Client: The target is the ribosomal protein S18 acetylase RimI-like enzyme from Bacteroidota.

Target sequence: MTEIVGYRKDWAPYFKQFNMDWLEKYFVAEAYDIEVLSNPEKYIMEKGGDIYFITEGGIPKGTVALMYNEYGELELTKMGVDESAQGKGYGNLLIQHCIEKAKEMGAKDLILYSNTKLSPAIHLYKKFGFSEVPVEKSEYARCNIKMIKNLL

Starting minibinder: SDLEEAEEIFEAAVYFLAKAFEKAENNEISIEEFEEYLEEFGKLIESNGTKEHKKKMKELMEKYRKKVEELKKQ

Backbone model:
């Protein structure tokens, strides 16, 4: 049974591992990645963000976070789906869940950062109504595109 | 706890330095880019590590600097 559930402290290792696996595959992790992934409670939960997991039979298969940046913008970030669960549409479900939760949190906009080399992900975000905007500054050197969705 | 967080950060830094060095060996990143990661992770451990982690990171960085010099000779 496939379900999306909220953050559990004992599942922080899944959040870290899914994201580390993704970073290793496409990039090199930056120091800020390691700080956030090693302490999601400090960087995400305690700052009013949230973390979601998609599960099969109670087993985590993917994750995503809603995280406030230093400017108070709500960001969809830290999405990772286990390789064994690729191709099942879990990314779509996680994005949709984040959009619904961001509206419930009262956010006006939802932003994300990505890299233009990740064209399938960018195409997917556009299908969910995200549009490219000028990137002015990013927490990560590897990100060269910013996208925004109006939630009102 | 703070100790658990420091251990998590140290283990991740060691792991990703090894992966970055593999990429440098395979010409997926430059040697100079690897050297930048080495410095970045050194600073990360100086900010977040225990006394033991800092000692181990300094030793590890010295080992990588030697490996980098060997790689530059190829």
């Amino acid at each position: 049974m496939t379900e999306i559930v909220g953050y559990r402290k004992d599942w922080a290792p899944y959040f870290k591992q899914f994201n580390m696996d993704w970073l290793e595959k496409y990039f090199v992790a930056e120091a800020y990645d390691i700080e956030v992934l090693s302490n999601p409670e400090k960087y995400i939960m305690e700052k009013g963000g949230d973390i979601y997991f998609i599960t099969e039979g109670g087993i985590p298969k993917g994750t995503v976070a809603l995280m406030y940046n230093e400017y108070g913008e709500l960001e969809l970030t830290k999405m990772g789906v286990d390789e064994s669960a690729q191709g099942k549409g879990y990314g779509n479900l996680l994005i949709q869940h984040c959009i619904e939760k961001a509206k419930e949190m009262g956010a006006k906009d939802l932003i994300l950062y990505s890299n233009t080399k990740l064209s399938p992900a960018i195409h997917l975000y556009k299908k969910f109504g995200f549009s490219e905007v000028p990137v002015e500054k990013s927490e990560y050197a590897r990100c060269n595109i910013k996208m925004i969705k109006n939630l009102l | 706890s703070d100790l658990e967080e420091a251990e998590e950060i140290f283990e991740a830094a060691v792991y990703f330095l090894a992966k970055a060095f593999e990429k440098a060996e395979n010409n997926e990143i430059s040697i100079e880019e690897f050297e930048e990661y080495l410095e970045e992770f050194g600073k990360l451990i100086e900010s977040n590590g225990t006394k033991e982690h800092k000692k181990k990171m300094k030793e590890l960085m010295e080992k990588y600097r030697k490996k980098v010099e060997e790689l530059k000779k190829q």

Consultant: All structures here, and all verdicts on how a change affects binding, are computed rather than measured.

Client: The first mutant is p.Lys23Phe, in the binder's first helix, where lysine rests against target Val28. How does it fare?

Consultant: It scores below the start, which remains the working design. The model cannot place it reliably on the target, so contacts offer no explanation.

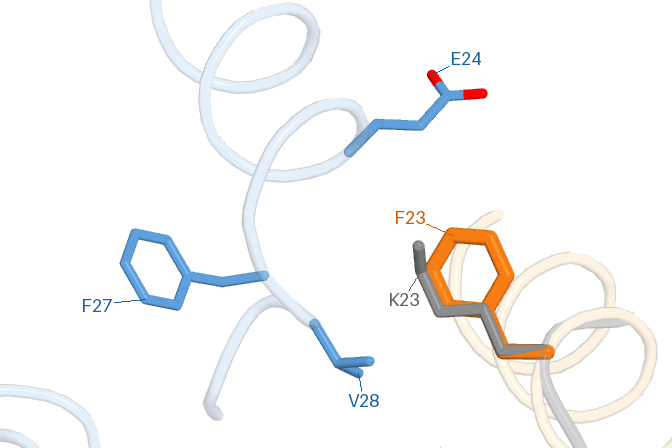
p.Lys23Phe overlaid on the earlier pose near target Glu24, Phe27 and Val28, with the old side chain gray, the new one orange and target residues blue. These views use one predicted model apiece and draw its polar contacts as dashes; a bond that most other predictions lack is treated as absent in the text.

Client: Binder Tyr37, in the second helix, also touches target Val28. What about p.Tyr37Glu?

Consultant: The predicted effect is negative. Its placement is uncertain, though an added acid might be repelled by target Glu30.

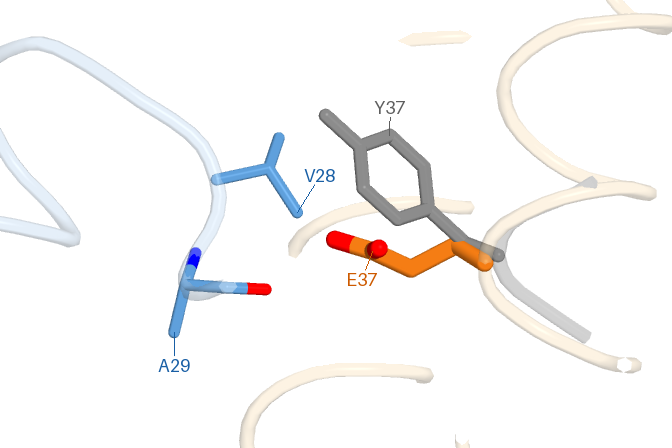
p.Tyr37Glu overlaid on the earlier pose, beside target Val28 and Ala29.

Client: And p.Tyr15Arg? This first-helix tyrosine lies against target Met20 and Glu24, hydrogen bonding to the latter.

Consultant: That mutant is a poorer predicted binder, with no dependable bound arrangement. Arginine could in principle pair with the glutamate, but perhaps cannot replace the ring's packing.

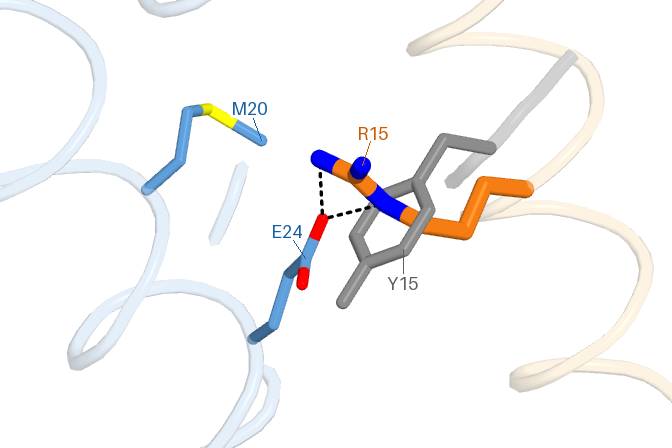
p.Tyr15Arg beside target Met20 and Glu24.

Client: Binder Ala12, in the first helix, contacts target Ile34. What does p.Ala12Leu do?

Consultant: It scores far above the start and becomes the working design. Leucine reaches target Met20 as well as Ile34, probably filling hydrophobic space that alanine leaves empty. Elsewhere, binder Glu5 gains a salt bridge to target Lys42, and binder Ile29 meets target Val28, while binder Lys19 loses its bridge to target Glu24.

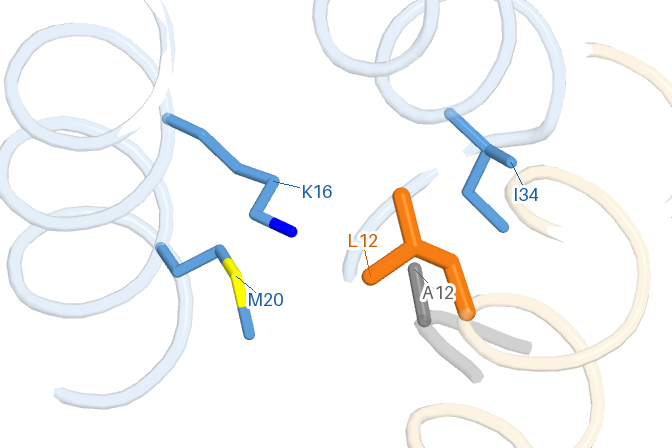
p.Ala12Leu among target Lys16, Met20 and Ile34.

Client: In the second helix, binder Leu44 sits against target Ala31, Ile34 and Glu35. How does p.Leu44Ile compare?

Consultant: The predicted effect is strongly negative. Isoleucine touches the same residues, so the contacts do not explain the drop. Branching next to the backbone may suit this helical site less well.

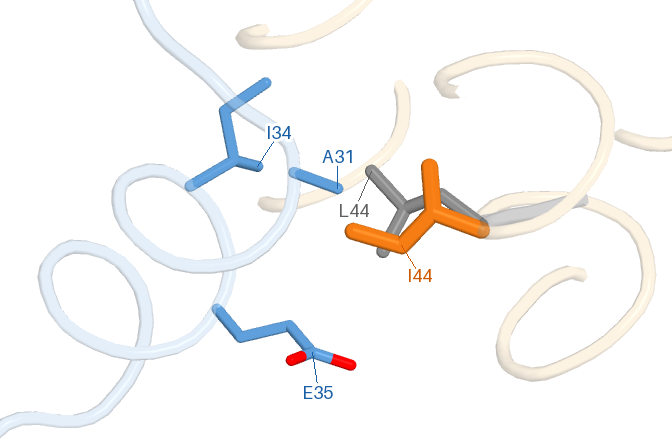
p.Leu44Ile facing target Ala31, Ile34 and Glu35.

Client: What about p.Leu44Phe, replacing the same leucine at that patch?

Consultant: It is a much poorer predicted binder, and its position on the target is unresolved. Together with isoleucine, this suggests that leucine's shape matters beyond its hydrophobicity.

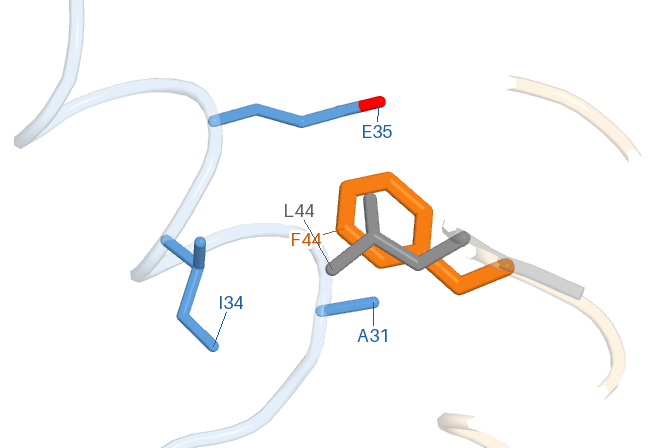
p.Leu44Phe with target Ala31, Ile34 and Glu35.

Client: First-helix Phe16 spans target Met20, Glu24, Ala29 and Ile34. What happens with p.Phe16Gly?

Consultant: The mutant scores far below the working design. Glycine makes no lasting contact with the target. Removing the ring probably leaves a cavity, and glycine may also loosen the helix.

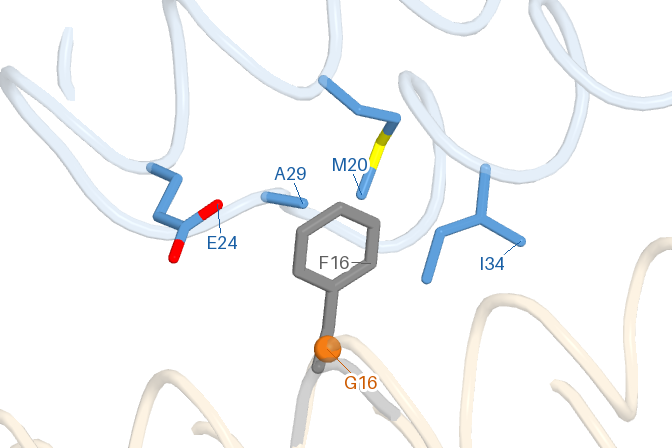
p.Phe16Gly amid target Met20, Glu24, Ala29 and Ile34.

Client: Back at binder Tyr15, with its contacts to target Met20 and Glu24, what does p.Tyr15Val give?

Consultant: A much poorer predicted binder. Valine only grazes Met20 and loses the hydrogen bond to Glu24. Both substitutions here suggest a need for tyrosine's combination of ring and hydroxyl.

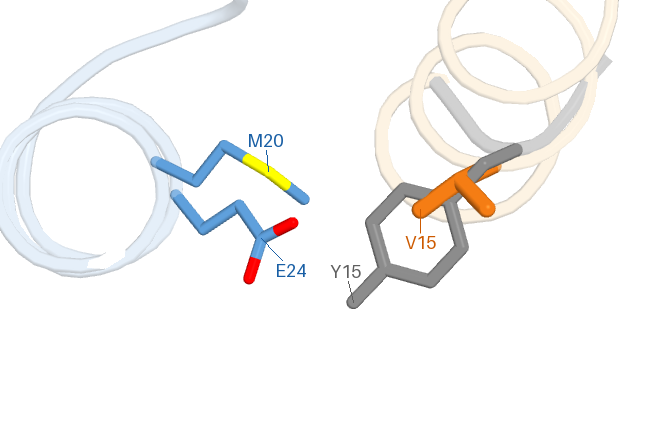
p.Tyr15Val near target Met20 and Glu24.

Client: And p.Tyr37Arg, where the binder's tyrosine leans on target Val28?

Consultant: The predicted effect is positive, so Arg37 joins Leu12 in the working design. Arginine keeps the Val28 contact, though binder Lys23 loses it, and binder Phe41 now touches target Ala31. A positive charge may suit the vicinity of target Glu30, consistent with glutamate's poorer showing, but no salt bridge appears.

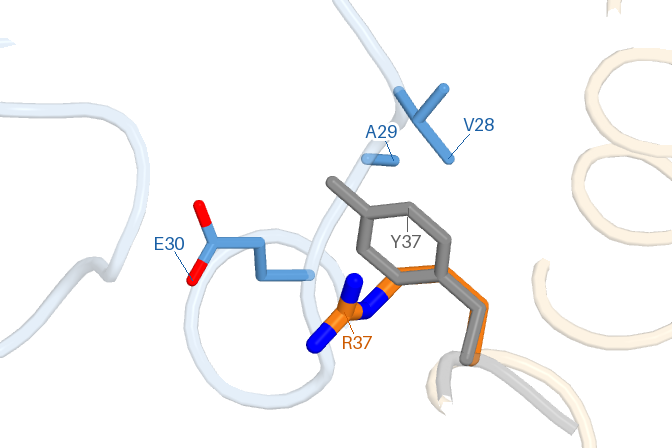
p.Tyr37Arg beside target Val28, Ala29 and Glu30.

Client: First-helix Glu5 touches and hydrogen bonds to target Asn39, and forms a salt bridge with target Lys42. What about p.Glu5Gln?

Consultant: The predicted effect is about neutral, and Glu5 stays. Glutamine preserves the Asn39 interactions without the salt bridge, suggesting that this charge pair adds little.

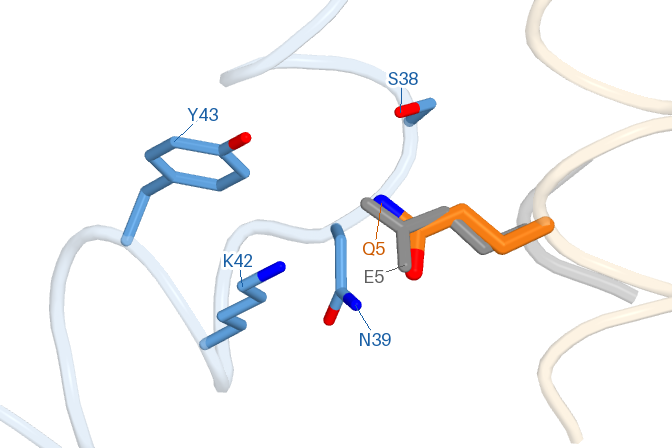
p.Glu5Gln near target Ser38, Asn39, Lys42 and Tyr43.

Client: One turn along, binder Ile9 contacts target Ile34. How does p.Ile9Leu do?

Consultant: It scores below the working design. Yet leucine reaches target Glu35 and Ser38 besides Ile34, and binder Leu12 adds target Leu37 and Ser38. The contacts leave this result unexplained: touching more need not mean fitting better.

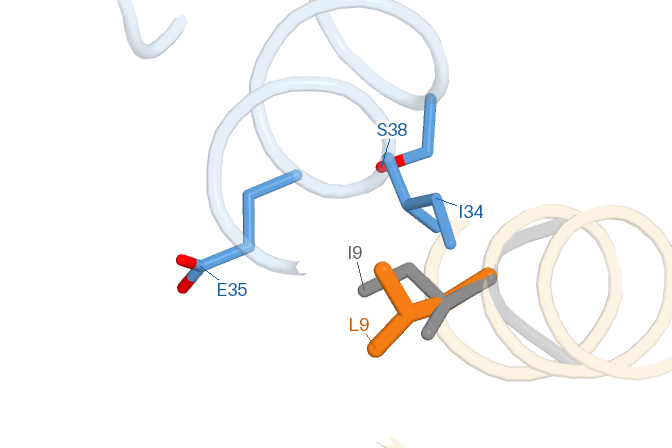
p.Ile9Leu facing target Ile34, Glu35 and Ser38.

Client: Binder Arg37 now lies against target Val28. What follows from p.Arg37Met?

Consultant: A large negative predicted effect. Methionine merely brushes target Ala29, and both it and the binder's loop residue Ile29 are out of contact with Val28. A long, flexible side chain seems insufficient without arginine's charged end.

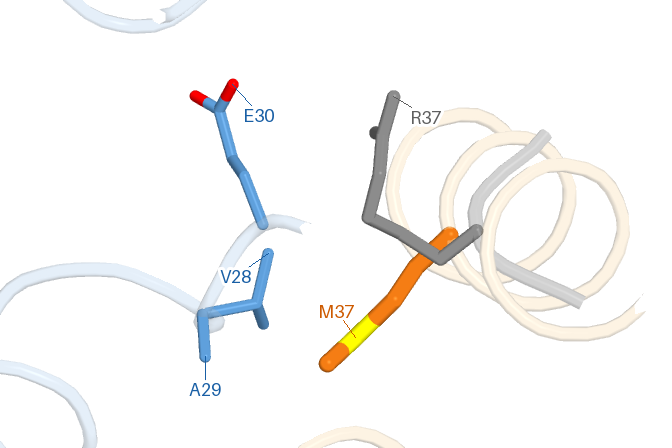
p.Arg37Met with target Val28, Ala29 and Glu30.

Client: Binder Leu12 currently nestles against target Lys16, Met20 and Ile34. What about p.Leu12Phe?

Consultant: This mutant is a far poorer predicted binder. Its partners are unchanged, so the cause is not evident from contacts. Plausibly, alanine underfills the space while phenylalanine is too bulky or rigid.

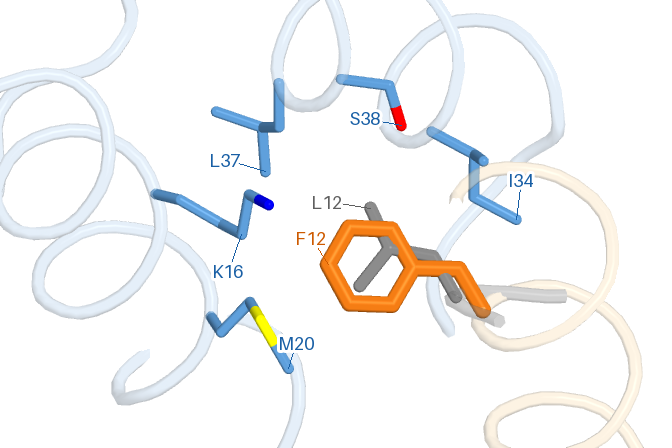
p.Leu12Phe among target Lys16, Met20, Ile34, Leu37 and Ser38.

Client: Its neighbor, binder Ala13, only just reaches target Ile34. And p.Ala13Val?

Consultant: It scores about level with the working design, which keeps alanine. Valine makes fuller contact with Ile34, apparently for little net benefit.

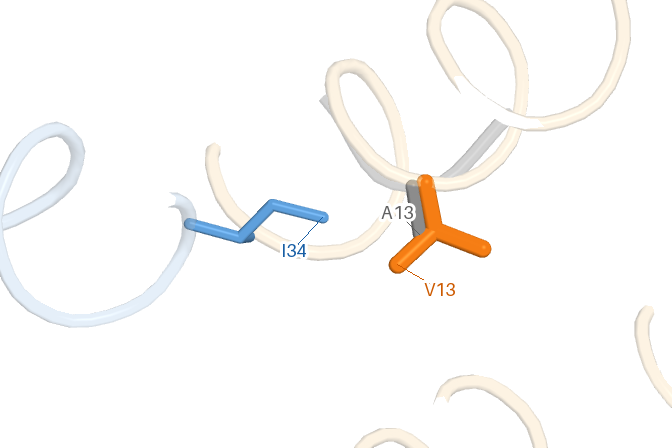
p.Ala13Val beside target Ile34.

Client: Second-helix Asn48 has a glancing contact with target Glu35. What does p.Asn48Lys do?

Consultant: It gives a better predicted binder and is carried into the working design. Lysine forms a salt bridge with Glu35 and a hydrogen bond to target Tyr43, while binder Leu12 gains contact with target Ser38. These gains presumably outweigh repulsion from nearby target Lys42.

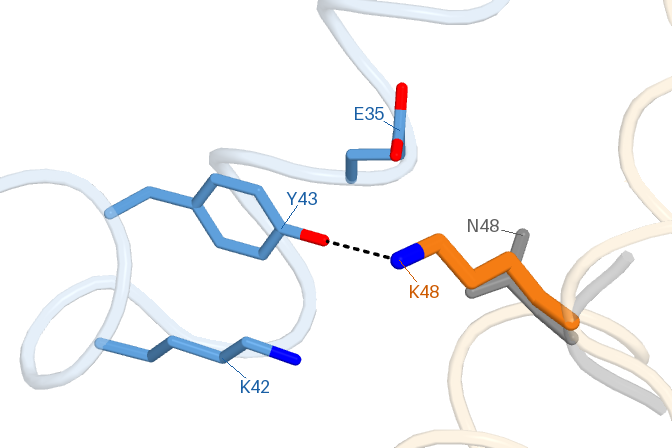
p.Asn48Lys near target Glu35, Lys42 and Tyr43.

Client: With Lys48 in place, binder Ala13 still skims target Ile34. How does p.Ala13Val fare in this background?

Consultant: Predicted binding is again essentially unchanged, and alanine stays. Valine settles against Ile34 as before, so either small side chain seems acceptable.

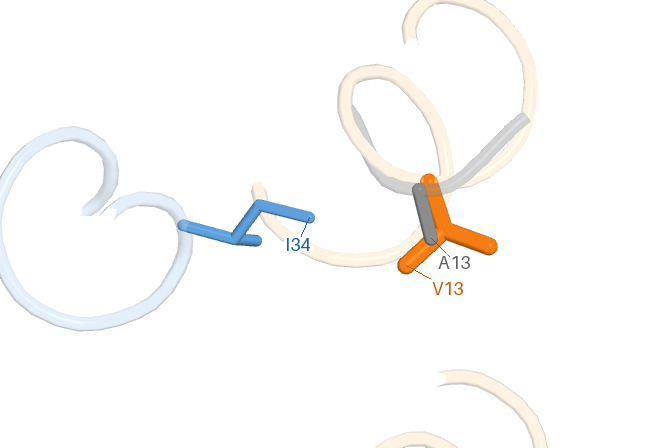
p.Ala13Val next to target Ile34.

Client: First-helix Glu8 forms a salt bridge with target Lys16 and touches target Ser38. What about p.Glu8Trp?

Consultant: It scores below the working design. Tryptophan contacts both residues but cannot pair charges with the lysine. That loss may be the cause, even though binder Lys19 regains its bridge to target Glu24.

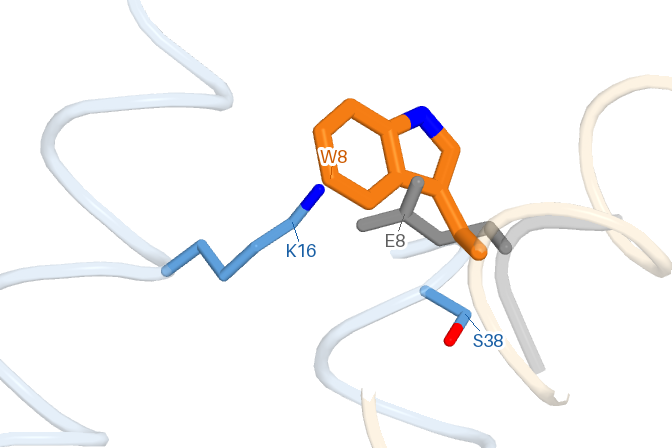
p.Glu8Trp beside target Lys16 and Ser38.

Client: Which design ranks highest overall?

Consultant: The one carrying p.Ala12Leu, p.Tyr37Arg and p.Asn48Lys. It is a far better predicted binder than the start, with a confidently modelled interface.

Final sequence: SDLEEAEEIFELAVYFLAKAFEKAENNEISIEEFEERLEEFGKLIESKGTKEHKKKMKELMEKYRKKVEELKKQ

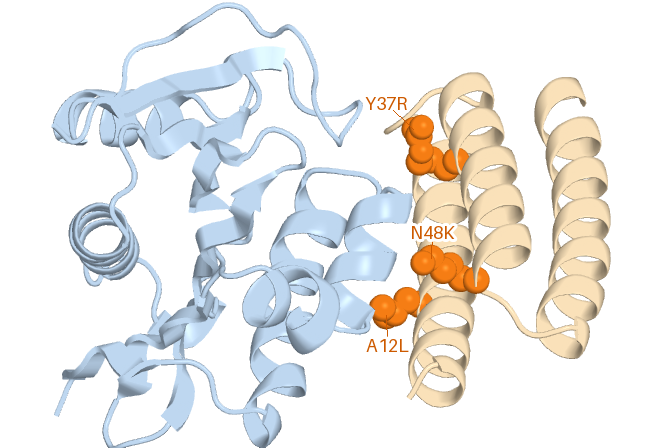
The final complex, with the target pale blue, the binder pale orange and side chains differing from the start as orange spheres.

Client: What does this target want from a binder?

Consultant: The predictions favor closely fitted hydrophobic side chains over target Met20, Ala31 and Ile34, supplied by binder Ile9, Leu12, Phe16 and Leu44. Binder Phe41 also covers this patch, though no mutant tests it. Alongside, binder Tyr15 offers a ring to target Met20 and a hydrogen bond to target Glu24.

Around that core they favor complementary charges: binder Arg37 near target Val28 and Glu30, binder Lys48 opposite target Glu35, and binder Glu8 opposite target Lys16. Binder position 5 accepts glutamate or glutamine, and position 13 alanine or valine.

On the binder, the predictions disfavor the large aromatics tried at positions 8, 12, 23 and 44, removing the rings at 15 and 16, and glutamate or methionine at 37. Even exchanging leucine and isoleucine at 9 or 44 lowers predicted binding, so the core appears to need the particular shape of each side chain.